Mutational refinement of a nanobody against a YD repeat-containing protein

The target was a YD repeat-containing protein from Eubacteriales, or possibly one domain of it, with this sequence: MKLIGYREANFRPDNGKGEEIKGYMIYLGNEIDPRRGGGMEAERQYLTQSKIDREGISLPELCGKDVNVYYNRYGKIASIRPMDD

The site comprised a strand surface including F11, I21, R44, Y46 and T48, a helix bearing K51 and R54, and loops carrying P13, K17, N72, Y74 and K76. It thus combined hydrophobic side chains with several positive charges.

The binder, a 119-residue nanobody, began as: QVQLVESGGGLVQAGGSLRLSCAASGYTFDNSFMGWYRQAPGKERELVAGIFDDGDDTYYADSVKGRFTISRDNAKNTVYLQMNSLKPEDTAVYYCAAFRLDYDFTTYWGQGTQVTVSS

Computed backbone of the complex, before any changes:
């Protein structure tokens, strides 16, 4: 699985009274079989800045590279690490 | 169609406990923030607690920290608010809300459930 890209995705859940919650929308992909189509099949998932910091995820370093994705019991991304750590 | 349905409200004495539920239909919690909000008469609606779709990232208002716990059950597509050590100032209509964390942060609201804490 490859980290295709990431972008800031910040919001204020308390009608502007509290702190802005910071995070990123990330994009993951797998190559489509060239015999069946072309390009990449993409998925997107939101990661909070808090999770990124806690798990030591470096989106700039991982972007464009193959990654290992670790999932929690909800089937959501718990961590992302370089494929050949 | 997205629907959020709150339940579990009621009348309780101070120091008591209630558990609110928010069942979602027509909506998966993928890339979402689920929040419990409350609004007392004459006051603005405030965020009480929130939880991200990963089940681990949570938020609590200072006024409820240590007393309220938000959680989720993926199998039931339901978010809970456990409210302990209730105080009269917790009296409000409690609303469940869902924010899509995509580009536009589209928001969905439940109809609310009344919580009344008597002294």
């Amino acid at each position: 699985m490859k980290l295709i890209g990431y972008r800031e995705a910040n919001f204020r859940p308390d009608n502007g009274k509290g702190e802005e919650i910071k995070g990123y929308m990330i994009y993951l992909g797998n190559e489509i079989d060239p015999r069946r189509g072309g390009g990449m099949e993409a998925e997107r998932q939101y990661l909070t800045q808090s999770k990124i910091d806690r798990e030591g995820i470096s989106l700039p370093e991982l972007c464009g590279k193959d990654v290992n994705v670790y999932y929690n019991r909800y089937g959501k991304i718990a961590s992302i690490r370089p494929m050949d750590d | 169609q997205v629907q959020l349905v709150e339940s579990g409200g009621g009348l309780v004495q101070a120091g008591g406990s209630l558990r609110l539920s928010c069942a979602a239909s027509g909506y998966t919690f993928d890339n979402s923030f689920m929040g419990w909000y409350r609004q007392a008469p004459g006051k603005e609606r405030e965020l009480v607690a929130g939880i991200f779709d990963d089940g681990d990232d949570t938020y609590y208002a200072d006024s409820v920290k240590g007393r309220f716990t938000i959680s989720r059950d993926n199998a039931k597509n339901t978010v809970y608010l456990q409210m302990n050590s209730l105080k009269p100032e917790d009296t409000a209509v409690y609303y469940c809300a869902a924010f899509r964390l995509d580009y536009d942060f589209t928001t969905y609201w439940g109809q609310g459930t009344q919580v009344t804490v008597s002294s």

Numbering is sequential along each chain and follows no antibody scheme. All structures and binding outcomes were computed, not measured. Each step mutated the working design, the best found up to that point, and was compared with it.

The first step combined D30->N in CDR1 with D54->L in CDR2. D30 had formed a salt bridge with target K76, while D54 paired with target K51, lay against K76 and made a backbone hydrogen bond to N72. The variant was predicted to bind less strongly than the working design and was discarded. It could not be placed reliably on the target. Removing acids that faced lysines was a plausible cause, although the two effects could not be separated.

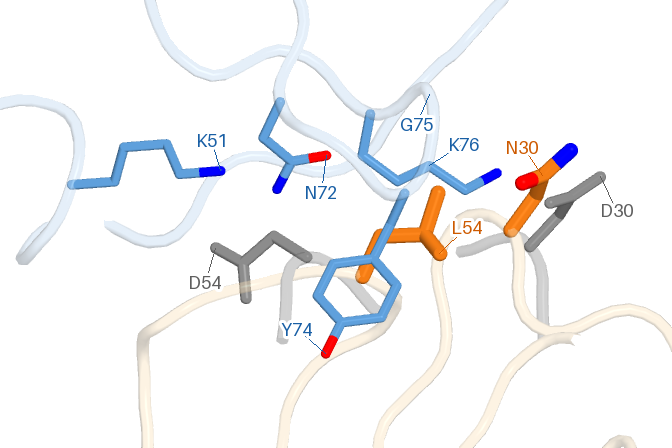
D30->N and D54->L laid onto the earlier pose near target K51, N72 and K76, with old side chains gray, new ones orange and target residues blue. Dashes in these pictures mark polar contacts in a single prediction; the discussion ignores those that don't recur across predictions.

The next step, D30->S, changed only the acid that paired with target K76. Here predicted binding held about steady, and the mutation was not kept. S30 made a backbone hydrogen bond to K76, which suggested that the salt bridge was dispensable.

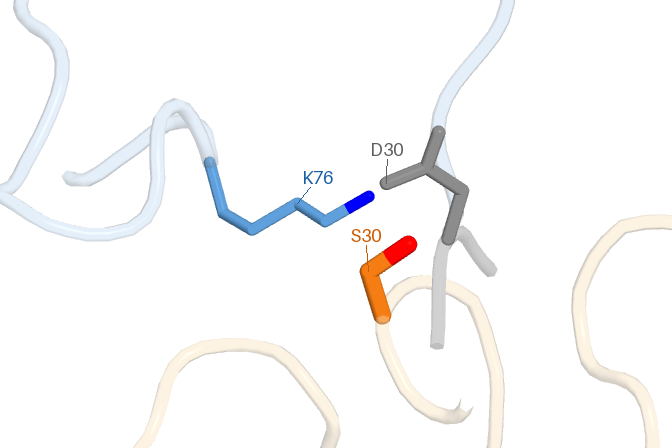
D30->S beside target K76.

F52->N replaced a CDR2 ring that rested against target F11, I21, Y46 and T48. With this mutation, affinity was expected to decrease, and F52 was retained. No dependable pose emerged. A short, polar amide was probably a poor match for this largely hydrophobic patch.

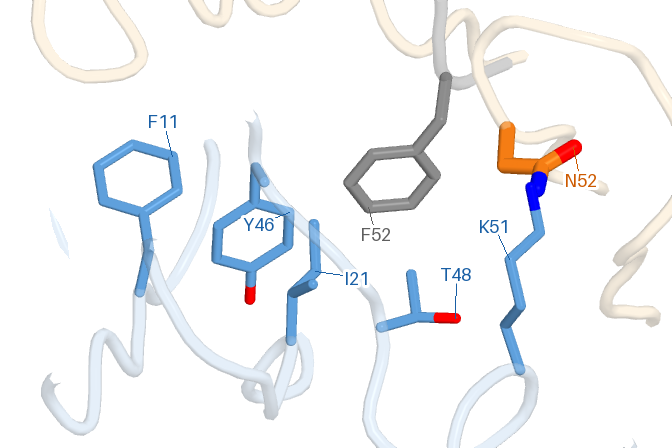
F52->N with target F11, I21, Y46, T48 and K51.

Y103->Q removed a CDR3 ring that lay against target R7. It yielded a binder predicted to grip about as firmly as the working design, which stayed unchanged. Q103 found no lasting partner, so the contact with R7 appeared to contribute little.

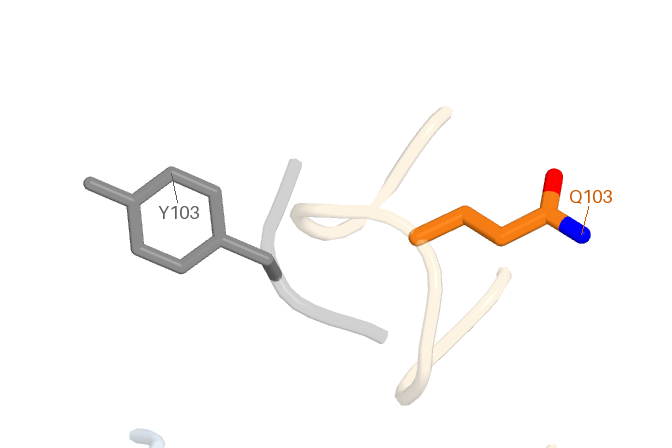
Y103->Q, with the old binder laid onto the new pose and no target residue near enough to draw.

F52->M again replaced the ring lying on target F11, I21, Y46 and T48. The predicted effect on affinity was beneficial, and the variant became the working design. M52 touched Y46 and T48, and binder Y59 now met target I21. In CDR1, D30 traded its salt bridge with target K76 for a backbone hydrogen bond, and N31 also bonded to K76, while some hydrogen bonds elsewhere were lost. Methionine, unlike asparagine, preserved hydrophobic character, and its flexibility may have let the neighbouring residues settle better.

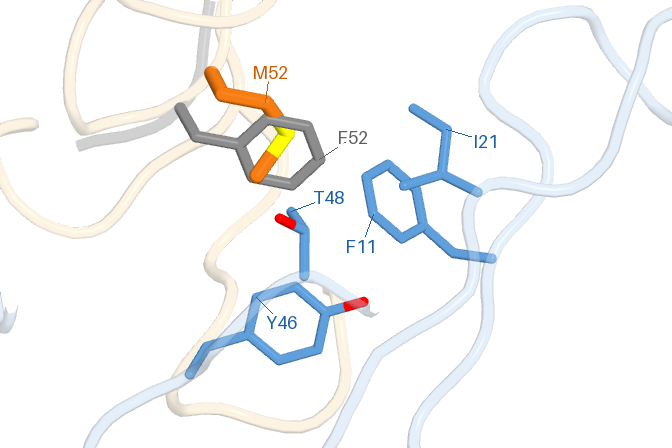
F52->M with target F11, I21, Y46 and T48.

F105->S altered a CDR3 residue that covered target A9, N10, F11 and Y46. The variant was computed to bind less strongly and was set aside. S105 made no persistent contact, and binder D104 lost a salt bridge with target R7. Serine was presumably too small and polar to cover the strand surface.

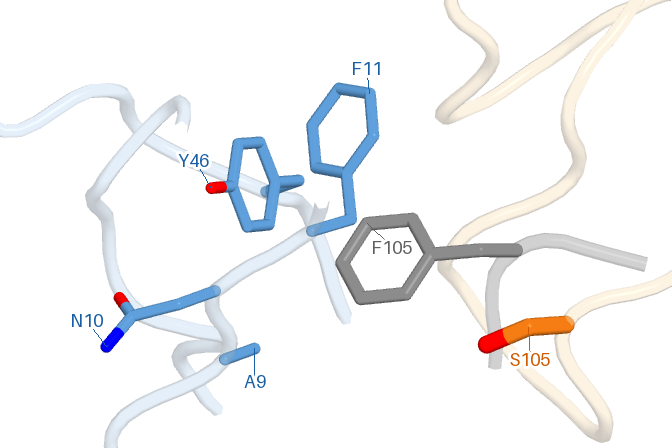
F105->S with target A9, N10, F11 and Y46.

F33->R in CDR1 was then paired with F105->L. F33 had touched target F11, P13 and I21, and F105 the adjoining patch around A9 and Y46. Here predicted binding fell sharply, and neither mutation was kept. The model gave no trustworthy pose. Placing a charge on a hydrophobic surface while shrinking another side chain that met target F11 could explain the loss, but neither change was tested alone.

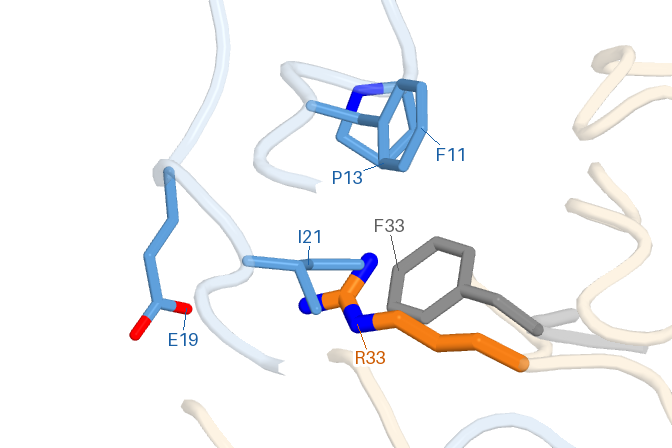
F33->R with target F11, P13, E19 and I21.

The following step joined D56->A in CDR2, where the aspartate only grazed target R54, with F105->D, which removed the ring from target A9, N10, F11 and Y46. Affinity was expected to decrease, and the pair was dropped. Neither new residue held a contact, and binder F99 lost its contact with target F11. The result resembled that of F105->S, consistent with a need for hydrophobic cover there, although D56->A may have contributed.

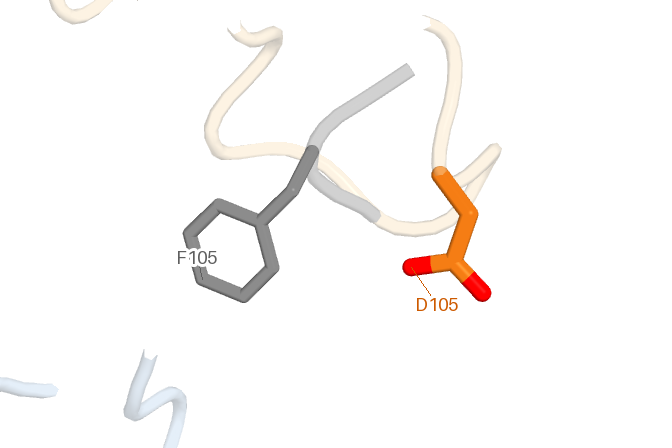
F105->D, with the old binder laid onto the new pose and no target residue near enough to draw.

D56->E was next combined with F99->I in CDR3. D56 had scarcely reached target R54, whereas F99 lay against target F11 and P13. This yielded a binder predicted to grip more firmly, and both mutations entered the working design. E56 formed salt bridges with target K51 and R54 and a hydrogen bond to N72, while I99 kept the contacts of the ring it replaced. Binder framework residues R72 and N74 also engaged target Y74. The longer reach of glutamate offered a likely explanation, but the gain could not be assigned to either mutation.

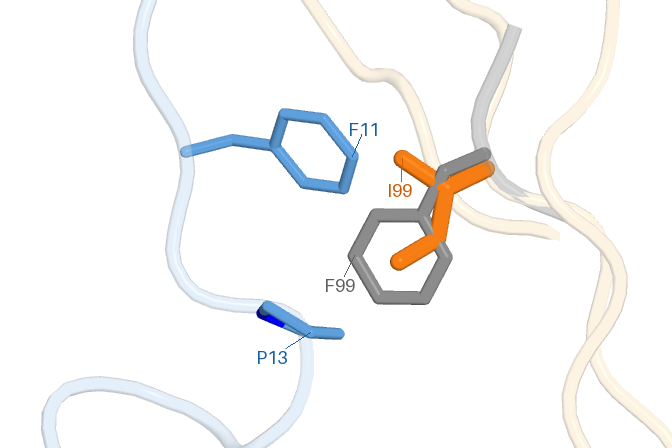
F99->I with target F11 and P13.

D54->V removed the binder acid that paired with target K51, lay against K76 and bonded through its backbone to N72. The predicted effect on affinity was strongly detrimental, and D54 stayed. V54 touched target Y74 and K76, but the salt bridge was gone, as were the hydrogen bonds from binder E56 to target N72 and from binder D57 to target T48. As the earlier leucine variant had hinted, a hydrophobic side chain seemed unable to replace a carboxylate between these lysines.

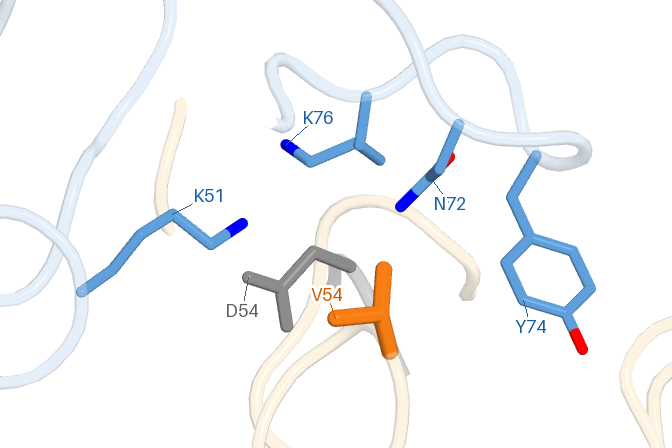
D54->V with target K51, N72, Y74 and K76.

E56->R and F105->W were made together. E56 had engaged target K51, R54 and N72, and F105 had covered target A9, N10, F11 and Y46. The variant was predicted to bind far less strongly and was rejected. R56 lay against the like charge of target R54, while W105 kept much of the original patch and reached target M25. Several backbone hydrogen bonds elsewhere disappeared. Repulsion was a likely cause, though the bulkier ring may also have disturbed the fit.

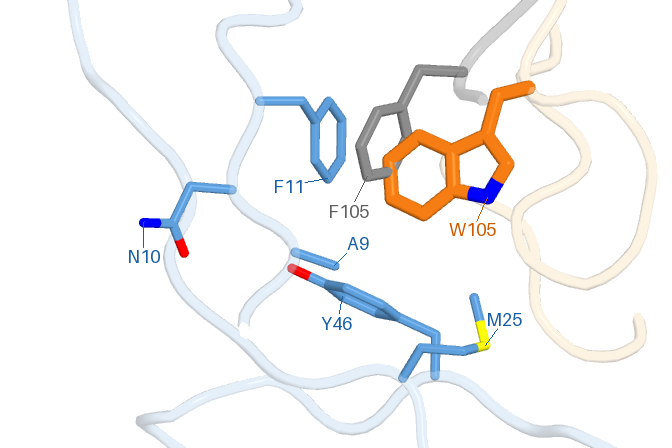
F105->W with target A9, N10, F11, M25 and Y46.

D30->S was then tried in the current background, where D30 held target K76 only by a backbone hydrogen bond. Here the mutation raised predicted binding and was carried forward. S30 kept that bond, and binder N74 gained a hydrogen bond to the backbone of target Y74 as other contacts with that tyrosine were lost. These small shifts did not clearly explain the gain, but the contrast with the earlier neutral result suggested that the effect depended on the intervening mutations.

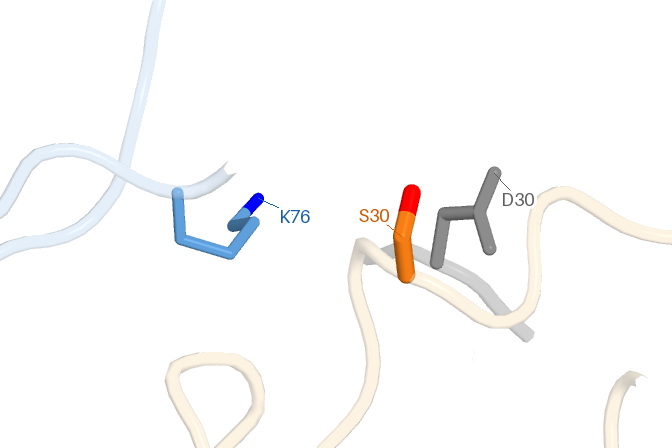
D30->S beside target K76.

R100->L changed a CDR3 residue with no stable contact on the target. Affinity was expected to stay about the same, and the mutation was not adopted. L100 likewise found no partner, which probably explained the indifference to its charge.

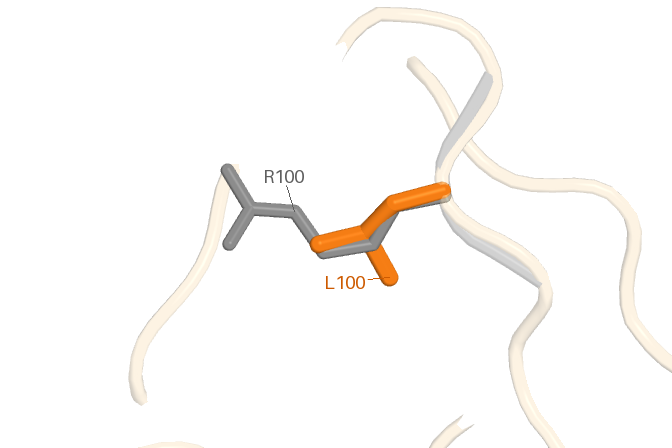
R100->L, with no target residue near enough to draw.

D57->E in CDR2 was combined with T106->R in CDR3. D57 had hydrogen-bonded to target T48 and paired with R54, while T106 had no regular partner. The resulting binder was predicted to grip about as firmly, and the working design stood. E57 kept the hydrogen bond and lay against T48, and R106 remained unengaged. Binder residues 56 and 57 both lost their salt bridges, however. The new packing may have compensated, or those bridges mattered less than they appeared to.

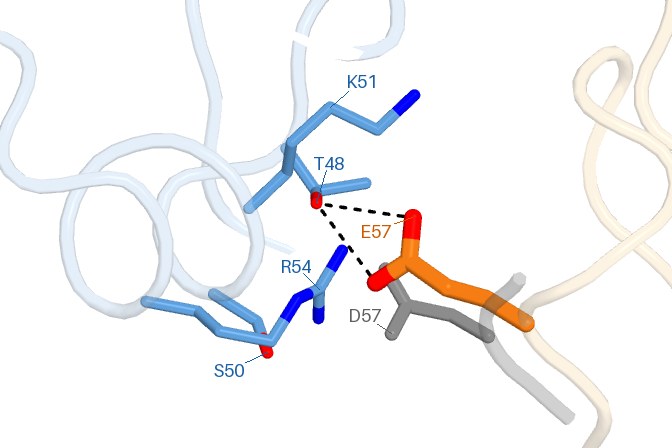
D57->E with target T48, S50, K51 and R54.

N31->K replaced the CDR1 amide that hydrogen-bonded to target K76. The predicted effect on affinity was severely detrimental, and N31 was retained. K31 only brushed target R44 and K76, and binder R72 and N74 lost their contacts with target Y74. A positive charge between two basic residues was probably repelled, besides forfeiting the hydrogen bond.

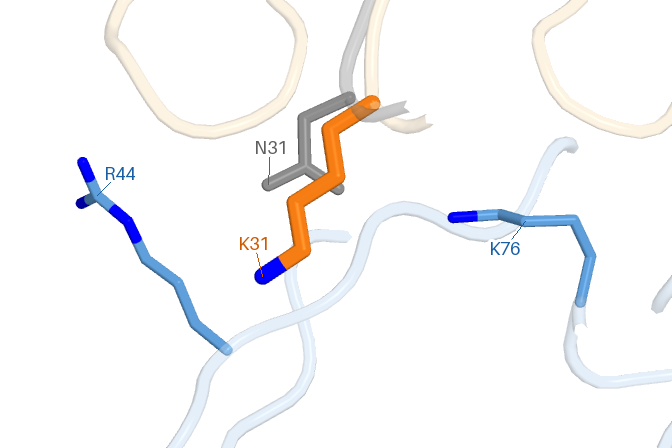
N31->K with target R44 and K76.

T106->R was also made alone, at a position lacking any consistent target contact. The variant was computed to bind about as strongly and was not kept. R106 again touched nothing steadily, and binder F105 lost its contact with target N10 at no evident cost. This implied that D57->E had also been roughly neutral.

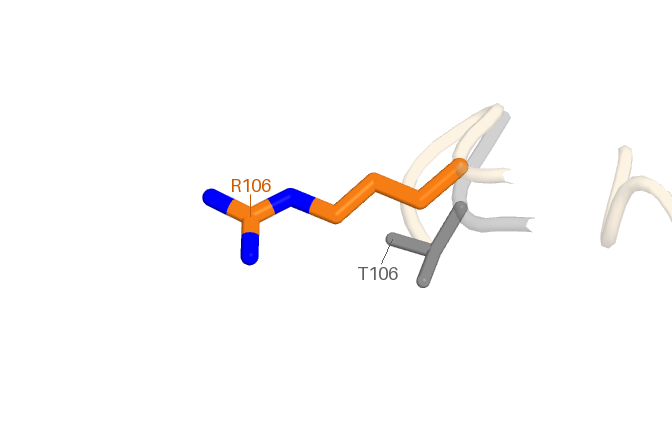
T106->R, with no target residue near enough to draw.

The best design overall carried D30->S, F52->M, D56->E and F99->I. It was predicted to bind far better than the starting nanobody, with a confidently modelled interface, and had this sequence: QVQLVESGGGLVQAGGSLRLSCAASGYTFSNSFMGWYRQAPGKERELVAGIMDDGEDTYYADSVKGRFTISRDNAKNTVYLQMNSLKPEDTAVYYCAAIRLDYDFTTYWGQGTQVTVSS

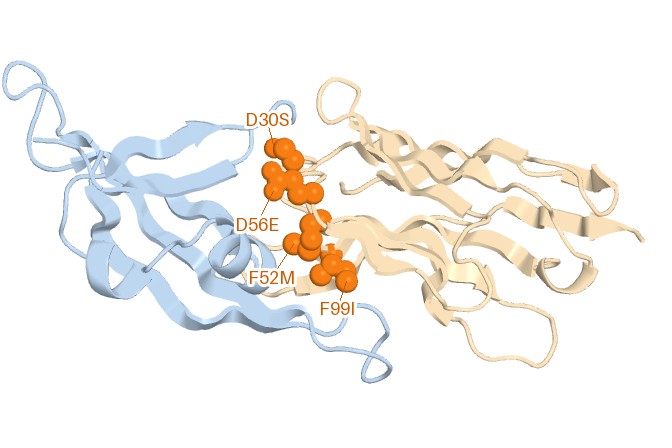
The final complex, with the target pale blue, the binder pale orange and the side chains that differ from the start as orange spheres.

Taken together, the predictions favored hydrophobic cover over target F11, P13, I21 and Y46, supplied by binder F33, M52, I99, L101 and F105. Methionine was preferred at position 52 and phenylalanine at 105, and small polar residues were disfavored at both. The evidence for F33 and I99 came only from paired mutations, and L101 was never varied.

Toward the target's basic residues, the predictions favored acidic or neutral polar side chains: aspartate at binder position 54 facing K51, acids at 56 and 57 near R54, and serine at 30 and asparagine at 31 beside K76. They argued against a hydrophobic residue at 54 and a positive charge at 31, and probably against positive charges at 33 and 56. Binder positions 100, 103 and 106 tolerated the substitutions tried but offered no predicted gain.